User: What surface does this nanobody cover on its target, a DUF4878 domain-containing protein from Solirubrobacter?

Target: MRRAFLAAPVIALLVSGCGTAQEASDTQFKDTEQQQVAKVVDELSTAAARGNTEKICNDILASQLKTEIKNAGSDCVTEIDRVIKDASDYDLDVTDVKVTGTSATAKVQQGDDTKNIATFSFIKEKGAWRASALGGA

Starting nanobody: QVQLVESGGGLVQAEGSLRLSCLVSGDFLSFEPMGWYRQAPGKQREFVARIGAFGKTTYADSVRGRFTISKDNSKKTLYLQMGSLQPEDTAVYYCRLEAYGVYWGQGTQVTVSS

Folding the sequences together gives this model.
Amino acid sequence: MRRAFLAAPVIALLVSGCGTAQEASDTQFKDTEQQQVAKVVDELSTAAARGNTEKICNDILASQLKTEIKNAGSDCVTEIDRVIKDASDYDLDVTDVKVTGTSATAKVQQGDDTKNIATFSFIKEKGAWRASALGGA
Amino acid sequence: QVQLVESGGGLVQAEGSLRLSCLVSGDFLSFEPMGWYRQAPGKQREFVARIGAFGKTTYADSVRGRFTISKDNSKKTLYLQMGSLQPEDTAVYYCRLEAYGVYWGQGTQVTVSS
């Protein structure tokens, strides 16, 4: 209970110790699809920090984006390595998610600078959300 | 292959605003960094603003707080919103893309009169 006021002390008896709600960032969104999109950003943040380019390419990027990389004359692992080297801060904090059918956008803060917010795009493929664009307005 | 075409330049009075656009034709990747540079007559081309791979924006000190860089990936377009323009902002503004190589546009003239 947020205020935990015991206006009726007998009724407040359900506060059982360490049962306080976990204030994890993945619970700030009540819609299941929004939570899944936010989780993709968290996975991207973790994989980028570990230099796990294969995780990003295989599990995070949408097939359309990987096709675009191939058409541009590169391969996914090489391009994602460049992305990791360009990015200096891998803390990606989701501040908003909008879901429309099988498409979504997320507002993503990079690092502690609240003025450094970008829009990431997502598409749902075979039941899984995948990143289709990184950054933008 | 990639081509960059700037537009939106022109003549504006001091304290006015302009929005520059840079359309990317050809292969465009949302995580390839882009930026704006400018060159006044008789001066070297100088950095104005950049948007990085995850969308982090950076600005030259001379434009910070007055200019805003942004990118619309669905339109393949980079923007520069310029506010509180001063005569010293007069220059040819160039779009830059950091792909496998570096690409430049042909530039758009911005002239700020007092």

Reply: It covers a hydrophobic patch of helices and strands, bordered by charged residues including the target's Glu79, Arg82 and Asp86, and by its C-terminal tail. Numbering is sequential along each chain, with no antibody scheme. Every structure and binding outcome here is computed, not measured.

User: What happens with p.Ser30Met, p.Arg50Tyr and p.Ala53Glu together in the binder?

Reply: Predicted affinity falls sharply, and the candidate has no reliable placement. Originally, Ser30 grazes the target's Ala133 and Leu134, Arg50 forms a salt bridge with its Asp86, and Ala53 touches its Val83 and Asp86. Removing a positive charge and adding a negative one near Asp86 may hurt, but no mutation is isolated.

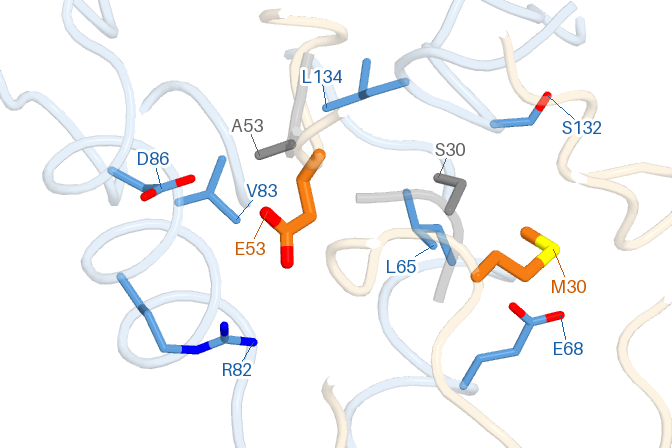
Binder mutations p.Ala53Glu and p.Ser30Met (old side chains gray, new orange) with target residues including Asp86 and Leu134 (blue). In every panel, a dashed line is a polar contact in that particular model; only those that persist from model to model count as bonds in the text.

User: And p.Lys56Arg, in CDR2?

Reply: Predicted affinity is essentially unchanged. Contact with the target's Asn116 gives way to a backbone hydrogen bond with its Gln110, apparently an even trade. The starting design remains the current lead.

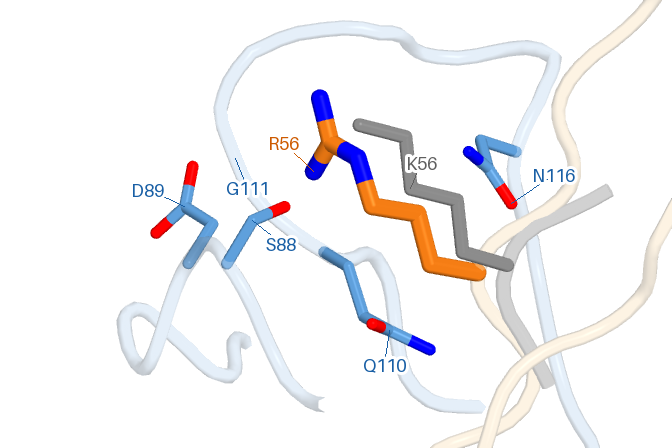
Mutation p.Lys56Arg with target Gln110 and Asn116.

User: What about p.Phe54Tyr?

Reply: The calculation strongly disfavors it and cannot settle on a binding arrangement. Phe54 nestles among the target's Val83, Ala87, Leu92, Gln110, Phe120 and Leu134. This mostly nonpolar pocket probably lacks room or a partner for the added hydroxyl.

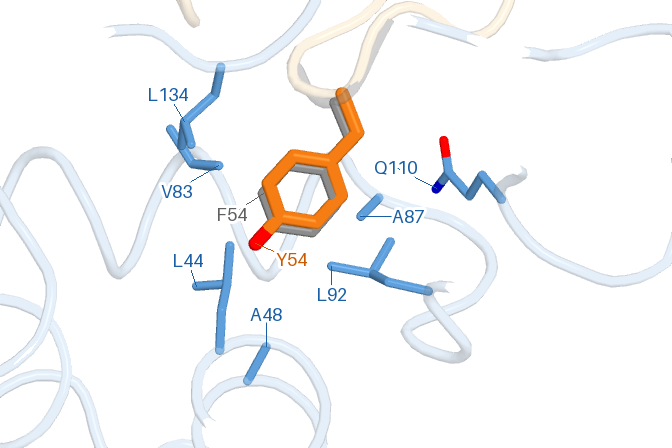
Mutation p.Phe54Tyr with target Val83, Leu92 and Leu134.

User: How does p.Phe28Ser fare, in CDR1?

Reply: Predicted affinity rises, making this the current lead. Either side chain only brushes the target's Glu68, so the benefit may be indirect. Binder Ser30 and Lys71 gain hydrogen bonds to the backbone of target Leu134, while binder Leu29 and Ala53 lose some helix contacts.

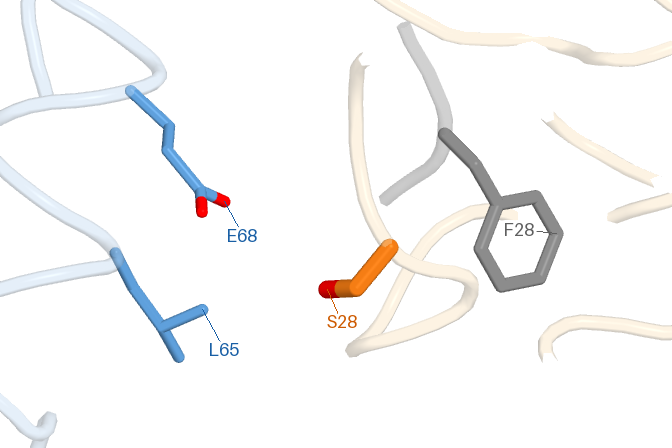
Mutation p.Phe28Ser with target Leu65 and Glu68.

User: What if p.Asp27Glu, p.Leu29Ser and p.Glu32Tyr are added?

Reply: The predicted effect is positive, and all three enter the current lead. Asp27 only skirted the target's Glu68, whereas Glu27 reaches its Asn71. Ser29 hydrogen-bonds to target Glu68 and the Leu65 backbone, where Leu29 had no stable contact. Replacing Glu32, which grazed target Arg82, Tyr32 hydrogen-bonds to target Glu79 and lies against Val83. The credit cannot be divided.

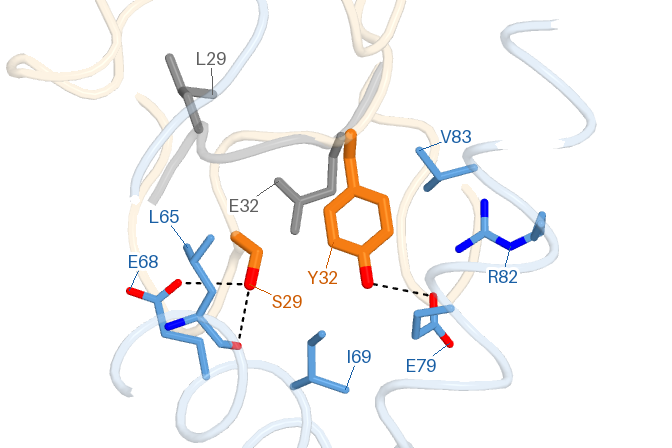
Mutations p.Glu32Tyr and p.Leu29Ser with target Leu65, Glu68, Glu79 and Val83.

User: And p.Ser30Ala?

Reply: The calculation favors it, so it becomes the current lead. Ser30 hydrogen-bonded to the target's Ser132 backbone and touched Ala133. Ala30 fits against target Leu65 and Ala133 and makes a backbone hydrogen bond with Leu134, suggesting that a small nonpolar group suits this spot. Binder Glu27 shifts onto target Gln64 and Glu68, and binder Ala53 bonds with the target's Gly135 backbone.

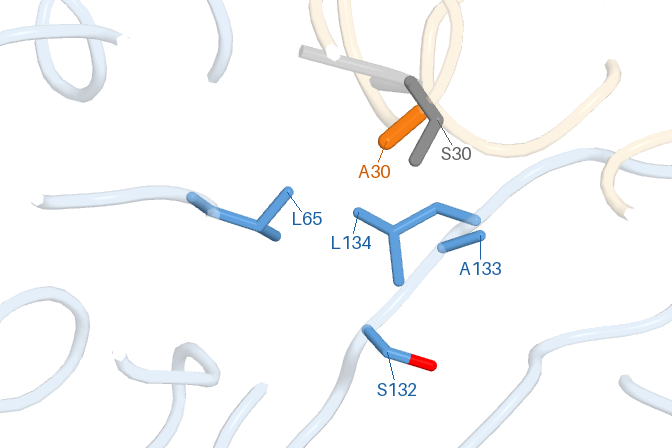
Mutation p.Ser30Ala with target Leu65, Ala133 and Leu134.

User: What does p.Tyr32Arg do?

Reply: Predicted affinity is much lower. Arginine forms a salt bridge with the target's Glu79 but loses the ring's packing against Glu79 and Val83. Pairing charges apparently cannot replace that fit.

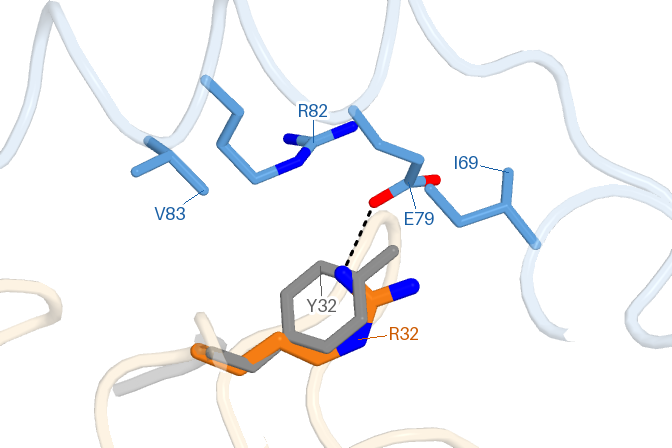
Mutation p.Tyr32Arg with target Glu79, Arg82 and Val83.

User: How about p.Ala30Val?

Reply: Predicted affinity falls. Valine keeps alanine's contacts with the target's Leu65, Ala133 and Leu134, but binder Glu27 leaves target Gln64 and Glu68. The branched side chain may nudge the loop aside.

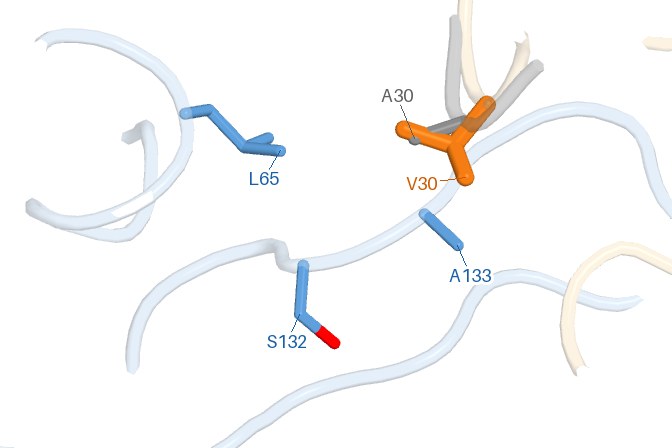
Mutation p.Ala30Val with target Leu65, Ser132 and Ala133.

User: And p.Phe31Leu?

Reply: The predicted effect is negative. Phe31 spans the target's Leu65, Ile69, Ile80, Val83 and Leu134. Leucine keeps Leu65 and Leu134 and adds Leu61 but misses the rest, probably filling this hydrophobic hollow less completely.

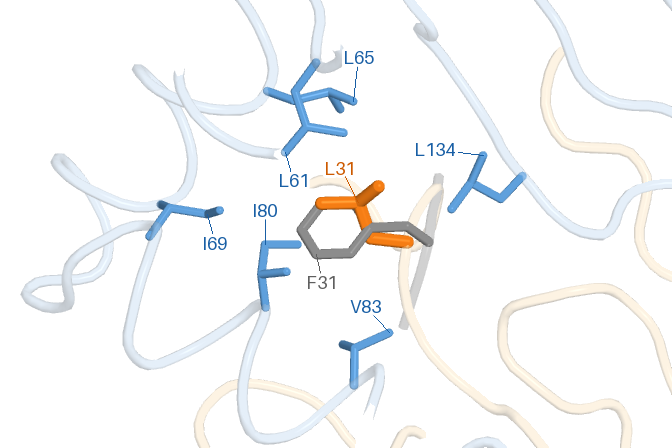
Mutation p.Phe31Leu with target Leu65, Ile69, Ile80 and Val83.

User: What comes of p.Pro33Lys?

Reply: It is heavily disfavored by the calculation. Like proline, lysine hardly reaches the target's Asp86, while binder Tyr32 loses target Val83 and binder Glu27 loses its contacts. Proline's rigidity may help position CDR1.

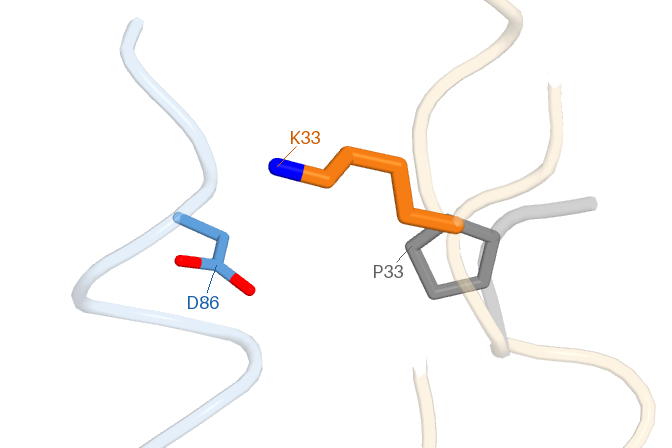
Mutation p.Pro33Lys with target Asp86.

User: What about p.Tyr100Phe, in CDR3?

Reply: Predicted affinity is lower. Both rings rest against the target's Ala72, Ser74 and Glu79, and phenylalanine adds a backbone hydrogen bond to Glu79. Binder Glu27 moves from target Gln64 and Glu68 to Ala72, but the contacts do not clearly explain the decline.

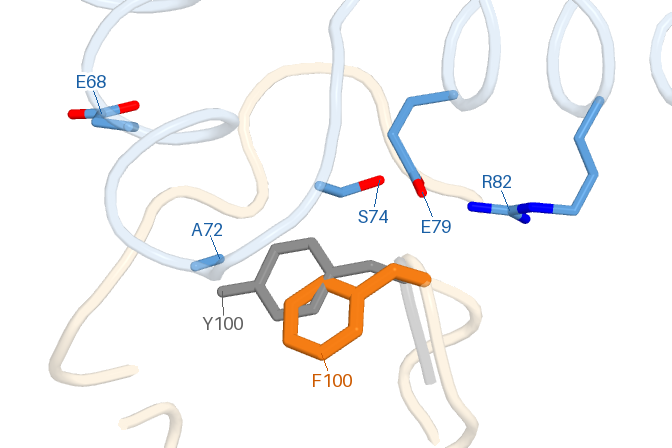
Mutation p.Tyr100Phe with target Ala72, Ser74 and Glu79.

User: And p.Tyr32Gln?

Reply: Predicted affinity falls steeply. Glutamine retains a hydrogen bond to the target's Glu79 without tyrosine's packing against Glu79 and Val83. As with arginine, a polar link alone seems insufficient.

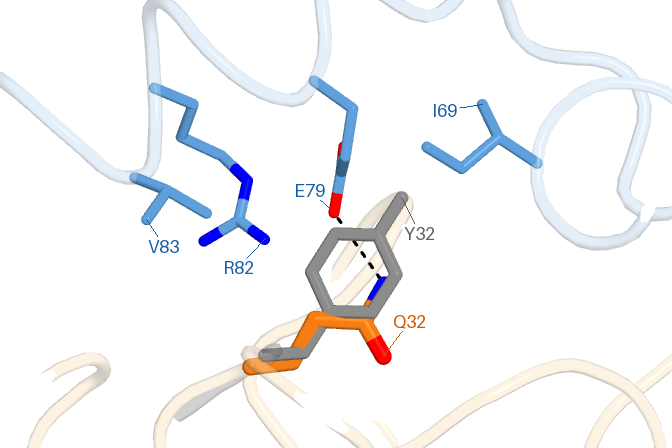
Mutation p.Tyr32Gln with target Glu79 and Val83.

User: How does p.Gly55Asn fare?

Reply: The predicted effect is strongly negative. Glycine lightly touches the target's Asn116, Ala118 and Gly135, whereas asparagine presses against Ala118 and hydrogen-bonds to the Gly136 backbone. However, binder Ala53 and Lys71 lose their hydrogen bonds to target Gly135 and Leu134, respectively. A side chain here may disturb the fit against the tail.

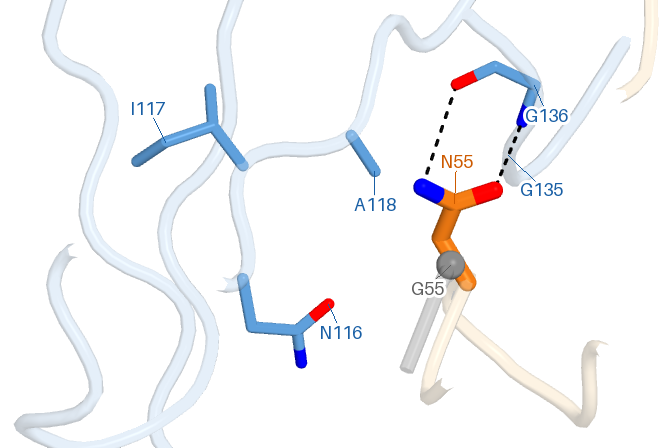
Mutation p.Gly55Asn with target Ala118, Gly135 and Gly136.

User: What happens with p.Pro33Asn?

Reply: Predicted affinity is far lower. Marginal contact moves from the target's Asp86 to its Arg82, and binder Tyr32 loses its hydrogen bond to target Glu79. As with lysine, the neighboring tyrosine suffers, consistent with proline shaping the loop.

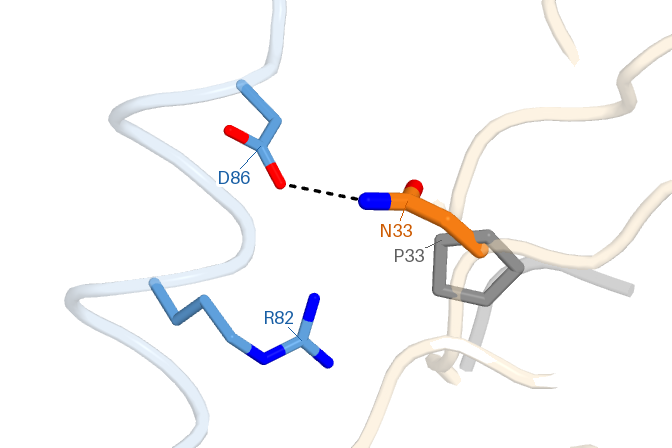
Mutation p.Pro33Asn with target Arg82 and Asp86.

User: And p.Tyr32Arg, p.Ala53Tyr and p.Phe54Met together?

Reply: The calculation strongly disfavors this candidate, and the binder shifts position. Arg32 trades ring packing for a salt bridge with the target's Glu79, close to the like-charged Arg82. Tyr53 exchanges the bond to target Gly135 for helix contacts from Glu79 to Asp86. Met54 touches target Val83, Gln110 and Phe120 but loses Ala87, Leu92 and Leu134. Since p.Tyr32Arg alone is strongly disfavored, the other mutations cannot be judged separately.

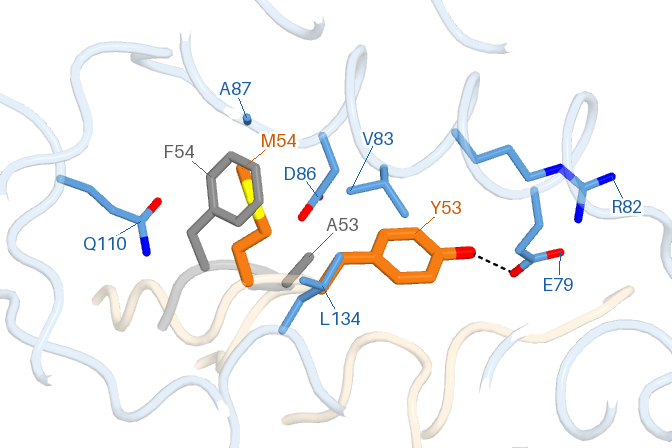
Mutations p.Phe54Met and p.Ala53Tyr with target Val83, Asp86 and Leu134.

User: Which candidate is best overall?

Reply: The one carrying p.Asp27Glu, p.Phe28Ser, p.Leu29Ser, p.Ser30Ala and p.Glu32Tyr, all in CDR1. Its predicted affinity is much higher than the starting design's, and its interface is modelled confidently.

Final nanobody: QVQLVESGGGLVQAEGSLRLSCLVSGESSAFYPMGWYRQAPGKQREFVARIGAFGKTTYADSVRGRFTISKDNSKKTLYLQMGSLQPEDTAVYYCRLEAYGVYWGQGTQVTVSS

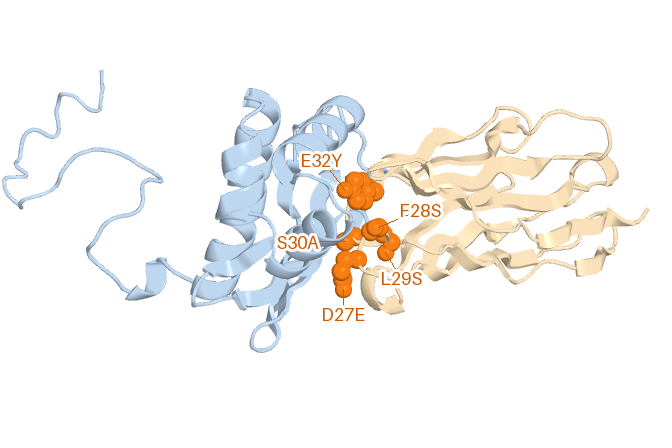
The final complex, with the target pale blue, the binder pale orange and side chains differing from the start as orange spheres.

User: What does this target want from a binder?

Reply: The predictions favor aromatic rings in its hydrophobic hollows: binder Phe31 against target Leu65, Ile69 and Ile80, and binder Phe54 against target Leu92 and Phe120. They favor tyrosine at binder position 32, both bonding to target Glu79 and covering Val83, and tyrosine over phenylalanine at 100. Small residues suit binder positions 28, 30 and 55, with serine, alanine and glycine preferred respectively, as does rigid proline at 33.

The modelled interface also keeps binder Arg50 paired with target Asp86, hydrogen bonds from CDR3's backbone to target Arg82, and bonds from binder Ala30, Ala53, Lys71 and Asn73 to the target's tail backbone. The predictions argue against a hydroxyl at binder position 54, extra bulk at 30 or 55, replacing Pro33, and giving up ring packing for a polar contact alone.